Designing a minibinder for a YdhG-like domain

How can a helical binder cover a surface that mixes oily side chains with charged and hydrogen-bonding groups? This site, on a YdhG-like domain-containing protein from Portibacter, sets aromatic rings and methionines among lysines, amides and loop backbone. Burying nonpolar surface is generally favorable, but a polar group that gives up water needs a new partner.

Target sequence: MAMKKYNSVEDYFADQTGIHLEILNKIKDLILEEAPRAKSAISYGMPSYTLGKVIAGMYSYKNHVSFYPFEGTLVEKYQDQLEGYKCLKGTIQLDIKKEFPEEIIRQIVKDKLKMINA

Starting minibinder, 79 residues: SEELEEEIEELLRGIRDPEIMAEKIMEVFEMFEDSSLEEQVKVIKKIVEKNFKNKKKRDFLIEFAEMIYQDLKAELEDQ

Predicted complex (target, then binder):
């Protein structure tokens, strides 16, 4: 499976459509609501948002969008509230057929920001 | 295979910066056939363990490779 390279997050989003783009925009909106000064960047080869350090990355796959807070303890903390989604160390796989878990993702972003500011 | 391992070693040779290594790990997954995905991640991890002495840097890269491997594996299983 080949992962296409992009020069910017904006270019990555421009190549996305439908429910995948909706999920990506929801992640983006949550991050920018909690951290209005966060910047978009390609980090580790994937679209990400940063505030000095990487807050989270994301990537669109055929049947899900993965959310990467790059902190396994945050996924573990909330995994019981994400029973409908596949959670791995460092990854939440946001199934395109399921409702976006807005409040949980927002709380993960808030917790990550506390770690960055600590 | 020995040929796959040698090719991956050449691609990753001499990289000391963990951010650059993470980007190159993505390139390895891009370049090689999906049928060898499990071997690719095993070789990547082996190289990271050899080449990165700093525990934080090494652990990050091992976890990064595993995360990407699991997402790619899930995509193949959905086909």

Nothing here is measured experimentally; structures and binding effects alike are computed predictions. The binder meets the target mainly through helices 2 and 4. Each trial is made from, and compared with, the reference: the best design so far, initially the starting one.

1. How does F29I/M67F/L72Q compare with the reference? Prediction: it probably underperforms. On helix 4, binder Met67 lies against target Tyr68, Phe70 and Gly90, whereas phenylalanine meets Lys89 and Gly90 and leaves the aromatic rings. A flexible chain may follow this surface better than a rigid ring. Binder Glu63 also loses its salt bridge to target Lys89. Binder positions 29 and 72 only graze the target to begin with, but their substitutions could still contribute.

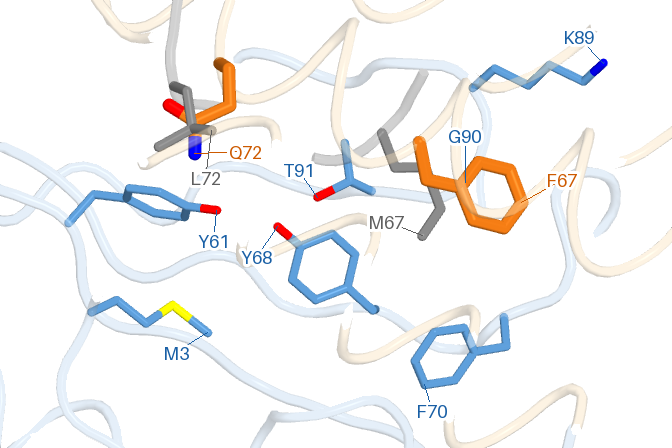
M67F and L72Q near target Tyr61, Tyr68, Phe70 and Lys89, with old side chains gray, new ones orange and target residues blue. Only one of the repeated predictions is pictured each time, with dashes for its possible hydrogen bonds; the discussion ignores those that don't recur across predictions.

2. If we make E27W/M67W/D71T/E75Q, do we lose affinity? Prediction: yes, computed affinity falls sharply. The substitutions remove acids that engage the target, including binder Glu27, paired with target Lys5, and binder Asp71, hydrogen-bonded to target His64, Ser66, Tyr68 and Gln93. They also introduce bulky tryptophans. The variant cannot be placed reliably on the target, so its contacts are unknown.

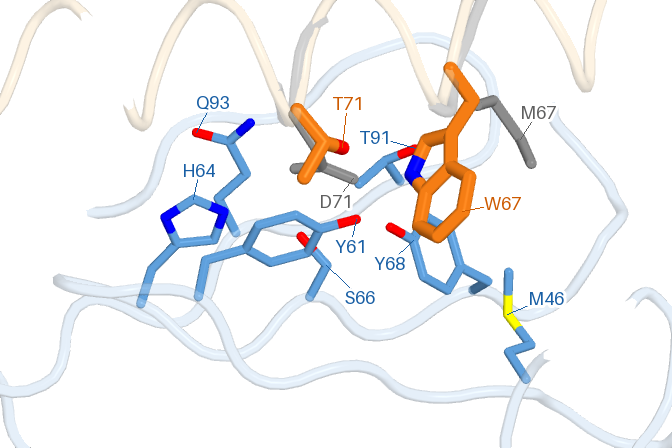
D71T and M67W, with the variant laid onto the earlier design's pose, near target His64, Ser66, Tyr68 and Gln93.

3. True or false: A22L/F64Y/M67L/D78N would outperform the reference? Prediction: false, it would fall far behind. In the reference, binder Ala22 touches target Tyr44, and binder Phe64 sits among target Tyr44, Met46 and Phe70. Extra bulk at 22 or a buried hydroxyl at 64 might disturb this cluster, but there is no dependable bound structure to check either idea against.

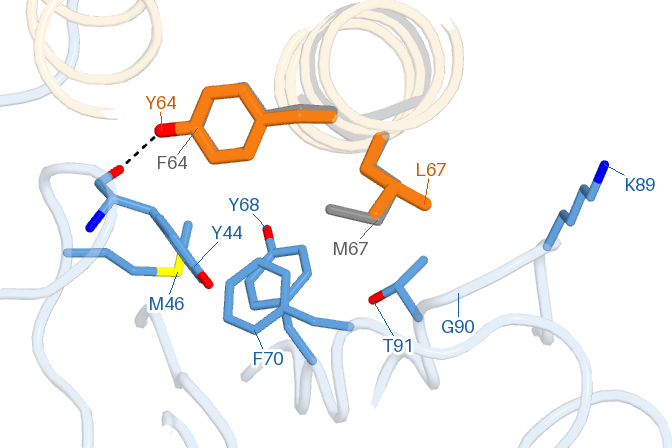
M67L and F64Y with target Tyr44, Met46, Tyr68 and Phe70.

4. How does D34K/E75D affect the binder? Prediction: it probably outperforms the reference. Near the end of helix 4, Asp75 keeps glutamate's contacts with target Tyr61 and Lys62, leaves Met1 and adds a hydrogen bond to the backbone of target Asn63. The shorter acid may fit this loop more neatly. In a binder loop, Lys34 gives up aspartate's hold on target Met1, while elsewhere binder Leu72 settles against target Tyr61. Both substitutions are carried forward.

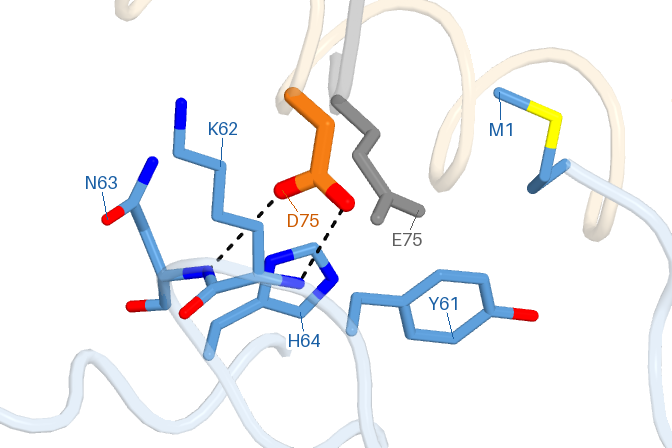
E75D beside target Tyr61, Lys62 and Asn63.

5. Does E23F/M67L cost us affinity? Prediction: yes, a large loss is expected. On helix 2, Phe23 touches target Met3, Lys5 and Gly45 but cannot form glutamate's salt bridge to that lysine. Binder Leu67 keeps target Tyr68 and Gly90 while exchanging Phe70 for Thr91. The missing charge pair, the missing aromatic contact or both could be responsible.

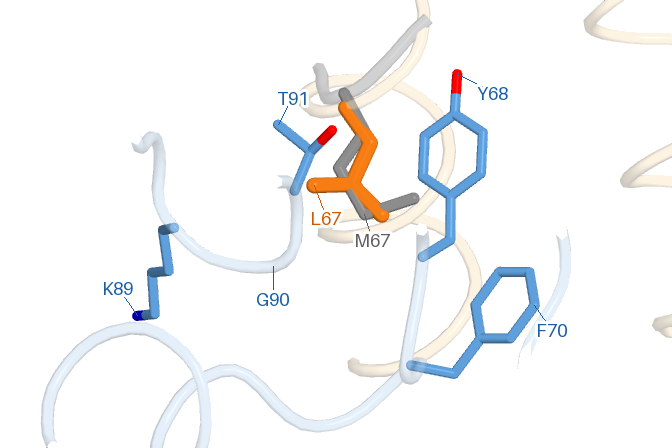
M67L among target Tyr68, Phe70, Gly90 and Thr91.

6. True or false: P18E/A22G/D71G/A74S would bind better than the reference? Prediction: true, it is expected to. On helix 4, Gly71 gives up aspartate's hydrogen-bond network and bonds to target His64 through its backbone, while binder Ser74 gains bonds to target Lys86 and Gln93. Perhaps the aspartate's network never repaid the cost of removing water from its charge. On helix 2, Gly22 only brushes target Tyr44, but binder Glu18 now rests against that tyrosine, and binder Glu19 and Glu23 bond to its backbone. All four substitutions enter the reference, their separate effects unknown.

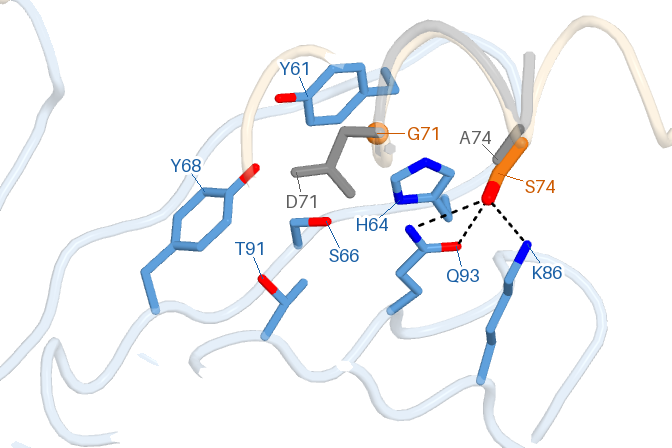
D71G and A74S with target His64, Tyr68, Lys86 and Gln93.

7. How does E19L/E30S/D75E fare against the reference? Prediction: it probably does worse. Binder Leu19 still touches target Tyr44, but its side chain cannot hydrogen-bond to the backbone there. Binder Ser30 trades a bond to target Tyr59 for contact with Met3, and binder Glu75 regains target Met1 but misses the Asn63 backbone. Each substitution gives up hydrogen bonding, which the new contacts apparently fail to offset.

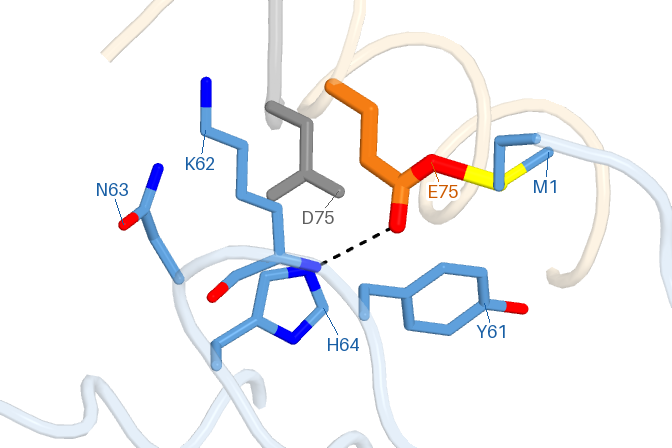
D75E beside target Met1, Tyr61, Lys62 and Asn63.

8. If we make E27F/E30M/F64M, do we lose affinity? Prediction: yes, modelled affinity falls. On helix 2, Phe27 meets target Met3 instead of pairing with Lys5, and binder Met30 touches target Tyr59 without the former hydrogen bond. On helix 4, Met64 keeps target Tyr44 but loses Met46 and Phe70, suggesting that a broad ring spans this patch better than a slender chain.

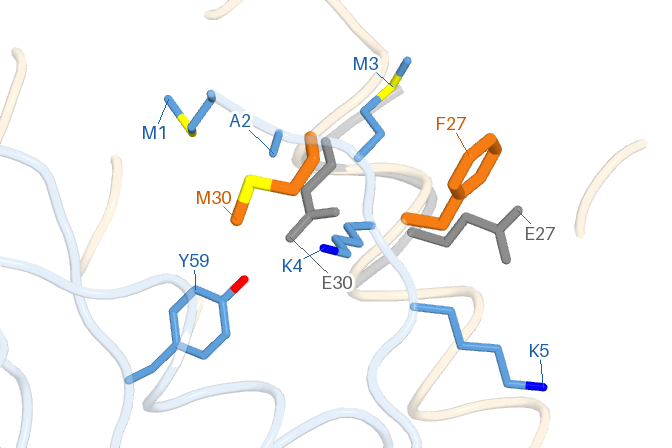
E30M and E27F near target Met3, Lys5 and Tyr59.

9. True or false: M26L/E30F/E63M would outperform the reference? Prediction: true, it would. Binder Leu26 reaches target Met3 and Gly45 as well as Tyr59, and binder Phe30 replaces a hydrogen bond to target Tyr59 with packing against that ring and Met3. Binder Met63 gives up the salt bridge to target Lys89 but stays alongside it and adds target Phe70. Nonpolar coverage seems to outweigh the lost polar contacts here, although no single substitution can take the credit. All three are kept.

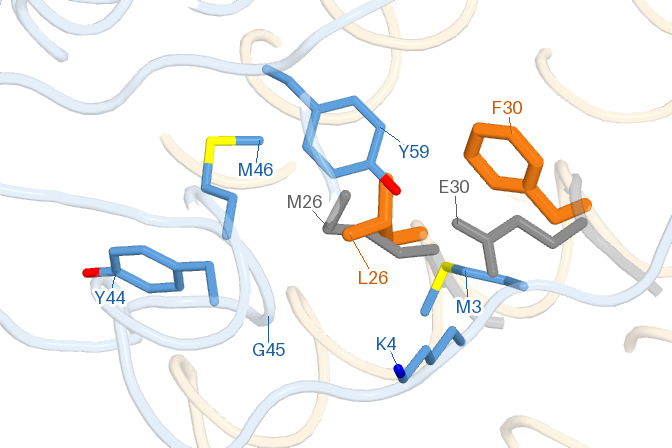
M26L and E30F with target Met3, Gly45 and Tyr59.

10. What does E18L/L26M/E49R/M63F do to the binder? Prediction: it probably underperforms the reference. Binder Met26 adds target Met46, and binder Phe63 adds target Gly90. However, binder Leu18 loses the hydrogen bond to target Tyr44, and helix 4 residues Met67, Ile68 and Gln70 lose target Gly90, Tyr68 and Lys86, respectively. Local gains may come at their neighbors' expense. Position 49, on helix 3, makes no lasting target contact either way.

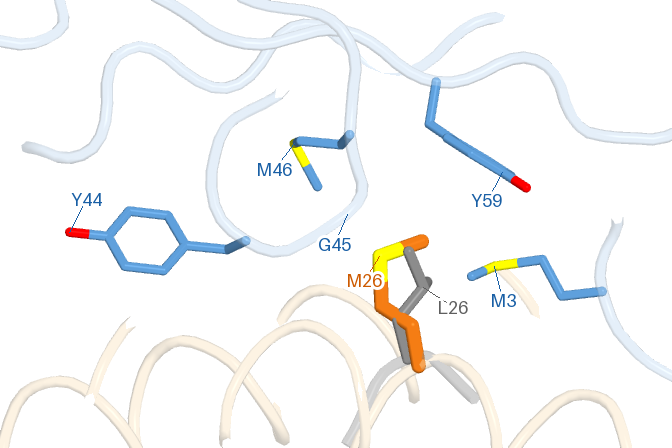
L26M among target Met3, Gly45, Met46 and Tyr59.

11. Do we lose affinity with M63N/G71V? Prediction: yes, computed affinity drops steeply. Asparagine at binder position 63 abandons methionine's contacts with target Phe70 and Lys89. Binder Val71 meets target Tyr68, Leu88 and Thr91, but the backbone bond to target His64 disappears. The binder shifts, and its Gln70 leaves target Lys86 and Leu88. A branched side chain plausibly obstructs the close approach that glycine allows.

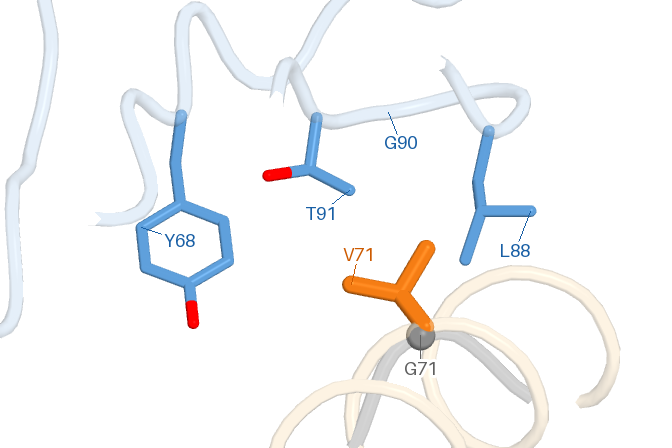
G71V, with the old binder laid onto the new pose, near target Tyr68, Leu88 and Thr91.

12. True or false: E19R/E23P/F60R/I68A would beat the reference? Prediction: false, it would do far worse. Binder Arg19 loses target Tyr44, binder Arg60 only skims that ring and leaves target Phe70, and binder Ala68 no longer reaches target Tyr68. Much of the aromatic packing is gone. Proline at 23, which lacks a backbone amide hydrogen, may also destabilize helix 2.

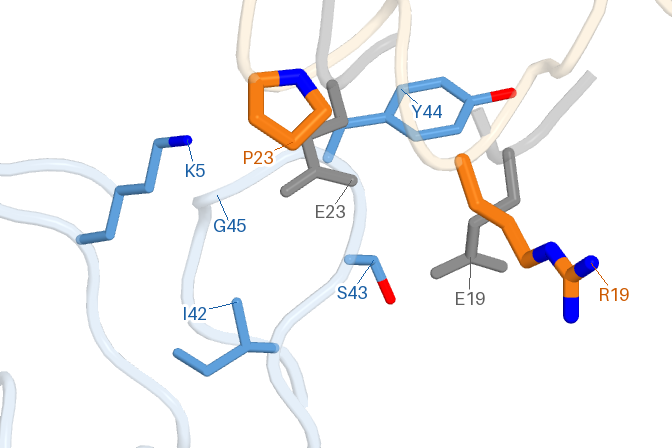
E23P and E19R near target Lys5, Tyr44 and Gly45.

13. How does E18K/F60Y/D75E measure up? Prediction: it probably trails the reference by a wide margin. The substitutions reverse a charge beside target Tyr44, add a hydroxyl to the ring that touches target Tyr44 and Phe70, and lengthen the acid bonded to the backbone of target Lys62 and Asn63. No trustworthy binding arrangement emerges, so contacts cannot tell us which matters most.

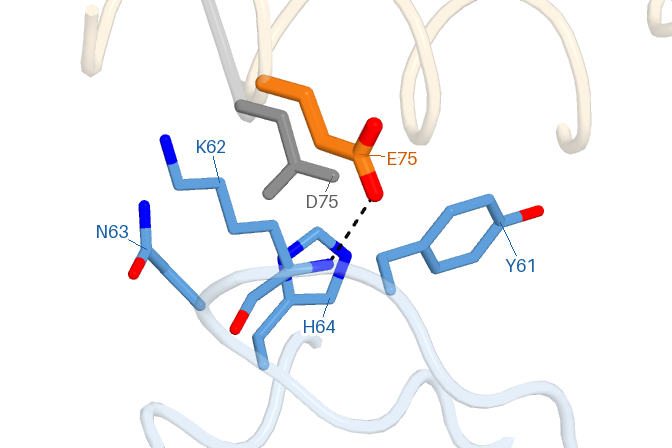
D75E with target Tyr61, Lys62, Asn63 and His64.

14. If we make E27L/L72G, does affinity suffer? Prediction: yes, it is expected to fall greatly. Leucine cannot reproduce the salt bridge from binder Glu27 to target Lys5. Glycine at 72 removes the side chain resting on target Tyr61 and may loosen helix 4. Both explanations remain tentative, because the variant's position on the target is uncertain.

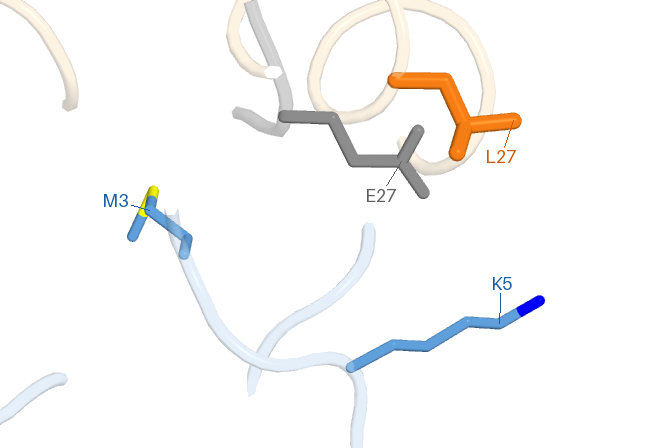
E27L beside target Met3 and Lys5.

15. True or false: E19R/D75N would bind more tightly than the reference? Prediction: false, modelled binding weakens. Binder Arg19 lies against target Tyr44 without bonding to its backbone, and binder Asn75 keeps the backbone bond to target Lys62 but loses that to Asn63. Asparagine is about the size of aspartate, so length is probably only part of the story: a carboxylate can accept hydrogen bonds through both oxygens.

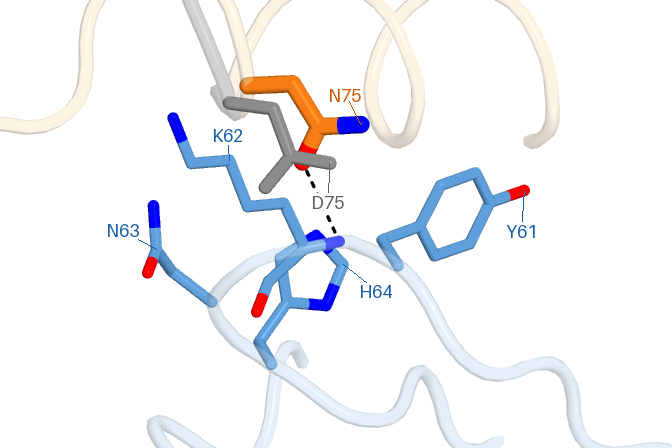
D75N beside target Tyr61, Lys62 and Asn63.

16. How does E18V/E19L/F60V/M63I compare with the reference? Prediction: it probably performs much worse. Binder Val18 and Leu19 still touch target Tyr44 but lose the glutamates' hydrogen bonds. On helix 4, Val60 hardly reaches the target, Ile63 makes no sustained contact, and Phe64 parts from target Phe70. Being nonpolar is apparently not enough; reach and shape seem to matter too.

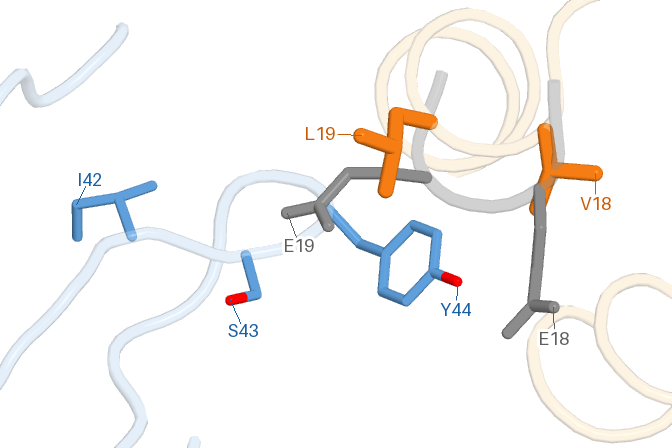
E19L and E18V near target Ile42, Ser43 and Tyr44.

17. Does L26F/F60W cost us affinity? Prediction: yes, computed affinity falls. Binder Phe26 keeps leucine's partners and adds target Met46, while binder Trp60 retains target Tyr44 and Phe70, so these contacts alone do not explain the result. Elsewhere, binder Glu19 loses its bond to the target Tyr44 backbone, and binder Ile68 leaves target Tyr68. The larger rings may nudge their neighbors out of place.

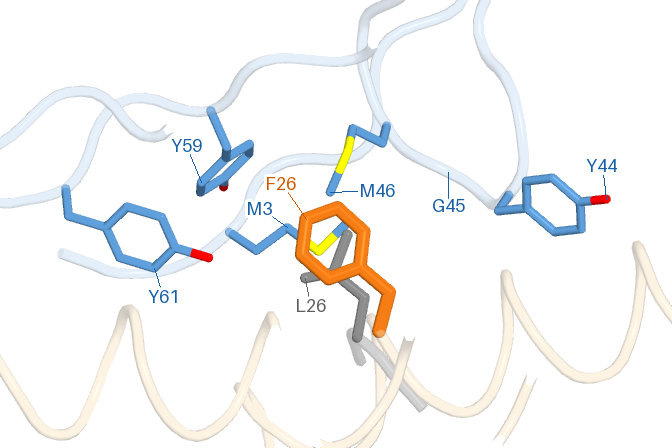
L26F among target Met3, Gly45, Met46 and Tyr59.

The best design is the one from trial 9, predicted to bind far better than the start. It carries P18E/A22G/M26L/E30F/D34K/E63M/D71G/A74S/E75D.

Final sequence: SEELEEEIEELLRGIRDEEIMGEKILEVFFMFEKSSLEEQVKVIKKIVEKNFKNKKKRDFLIMFAEMIYQGLKSDLEDQ

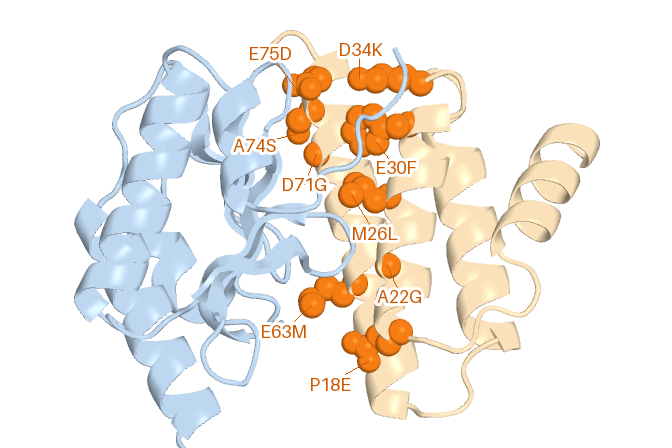
The whole final complex, with the target pale blue, the binder pale orange and side chains that differ from the start as orange spheres.

What, then, does this target want? Because substitutions come in groups, preferences at single positions are inferences. The predictions favor a well-fitted nonpolar center. On helix 4, Phe60 and Phe64 span target Tyr44 and Phe70, flexible Met63 and Met67 also cover target Phe70, and Ile68 and Leu72 meet target Tyr68 and Tyr61, respectively. On helix 2, Leu26 and Phe30 cover target Met3 and Tyr59.

Around that center, the predictions favor well-placed polar groups: binder Glu18 and Glu19 at target Tyr44, binder Glu27 opposite target Lys5, binder Gln70 and Ser74 at target Lys86 and Gln93, and a short acid at binder position 75 for the backbone of target Lys62 and Asn63. Glycine appears to suit binder position 71. The predictions disfavor designs that remove these acids, put a branched side chain at 71, replace binder Phe60, Phe64 or Met67, or add bulk at the expense of neighboring contacts.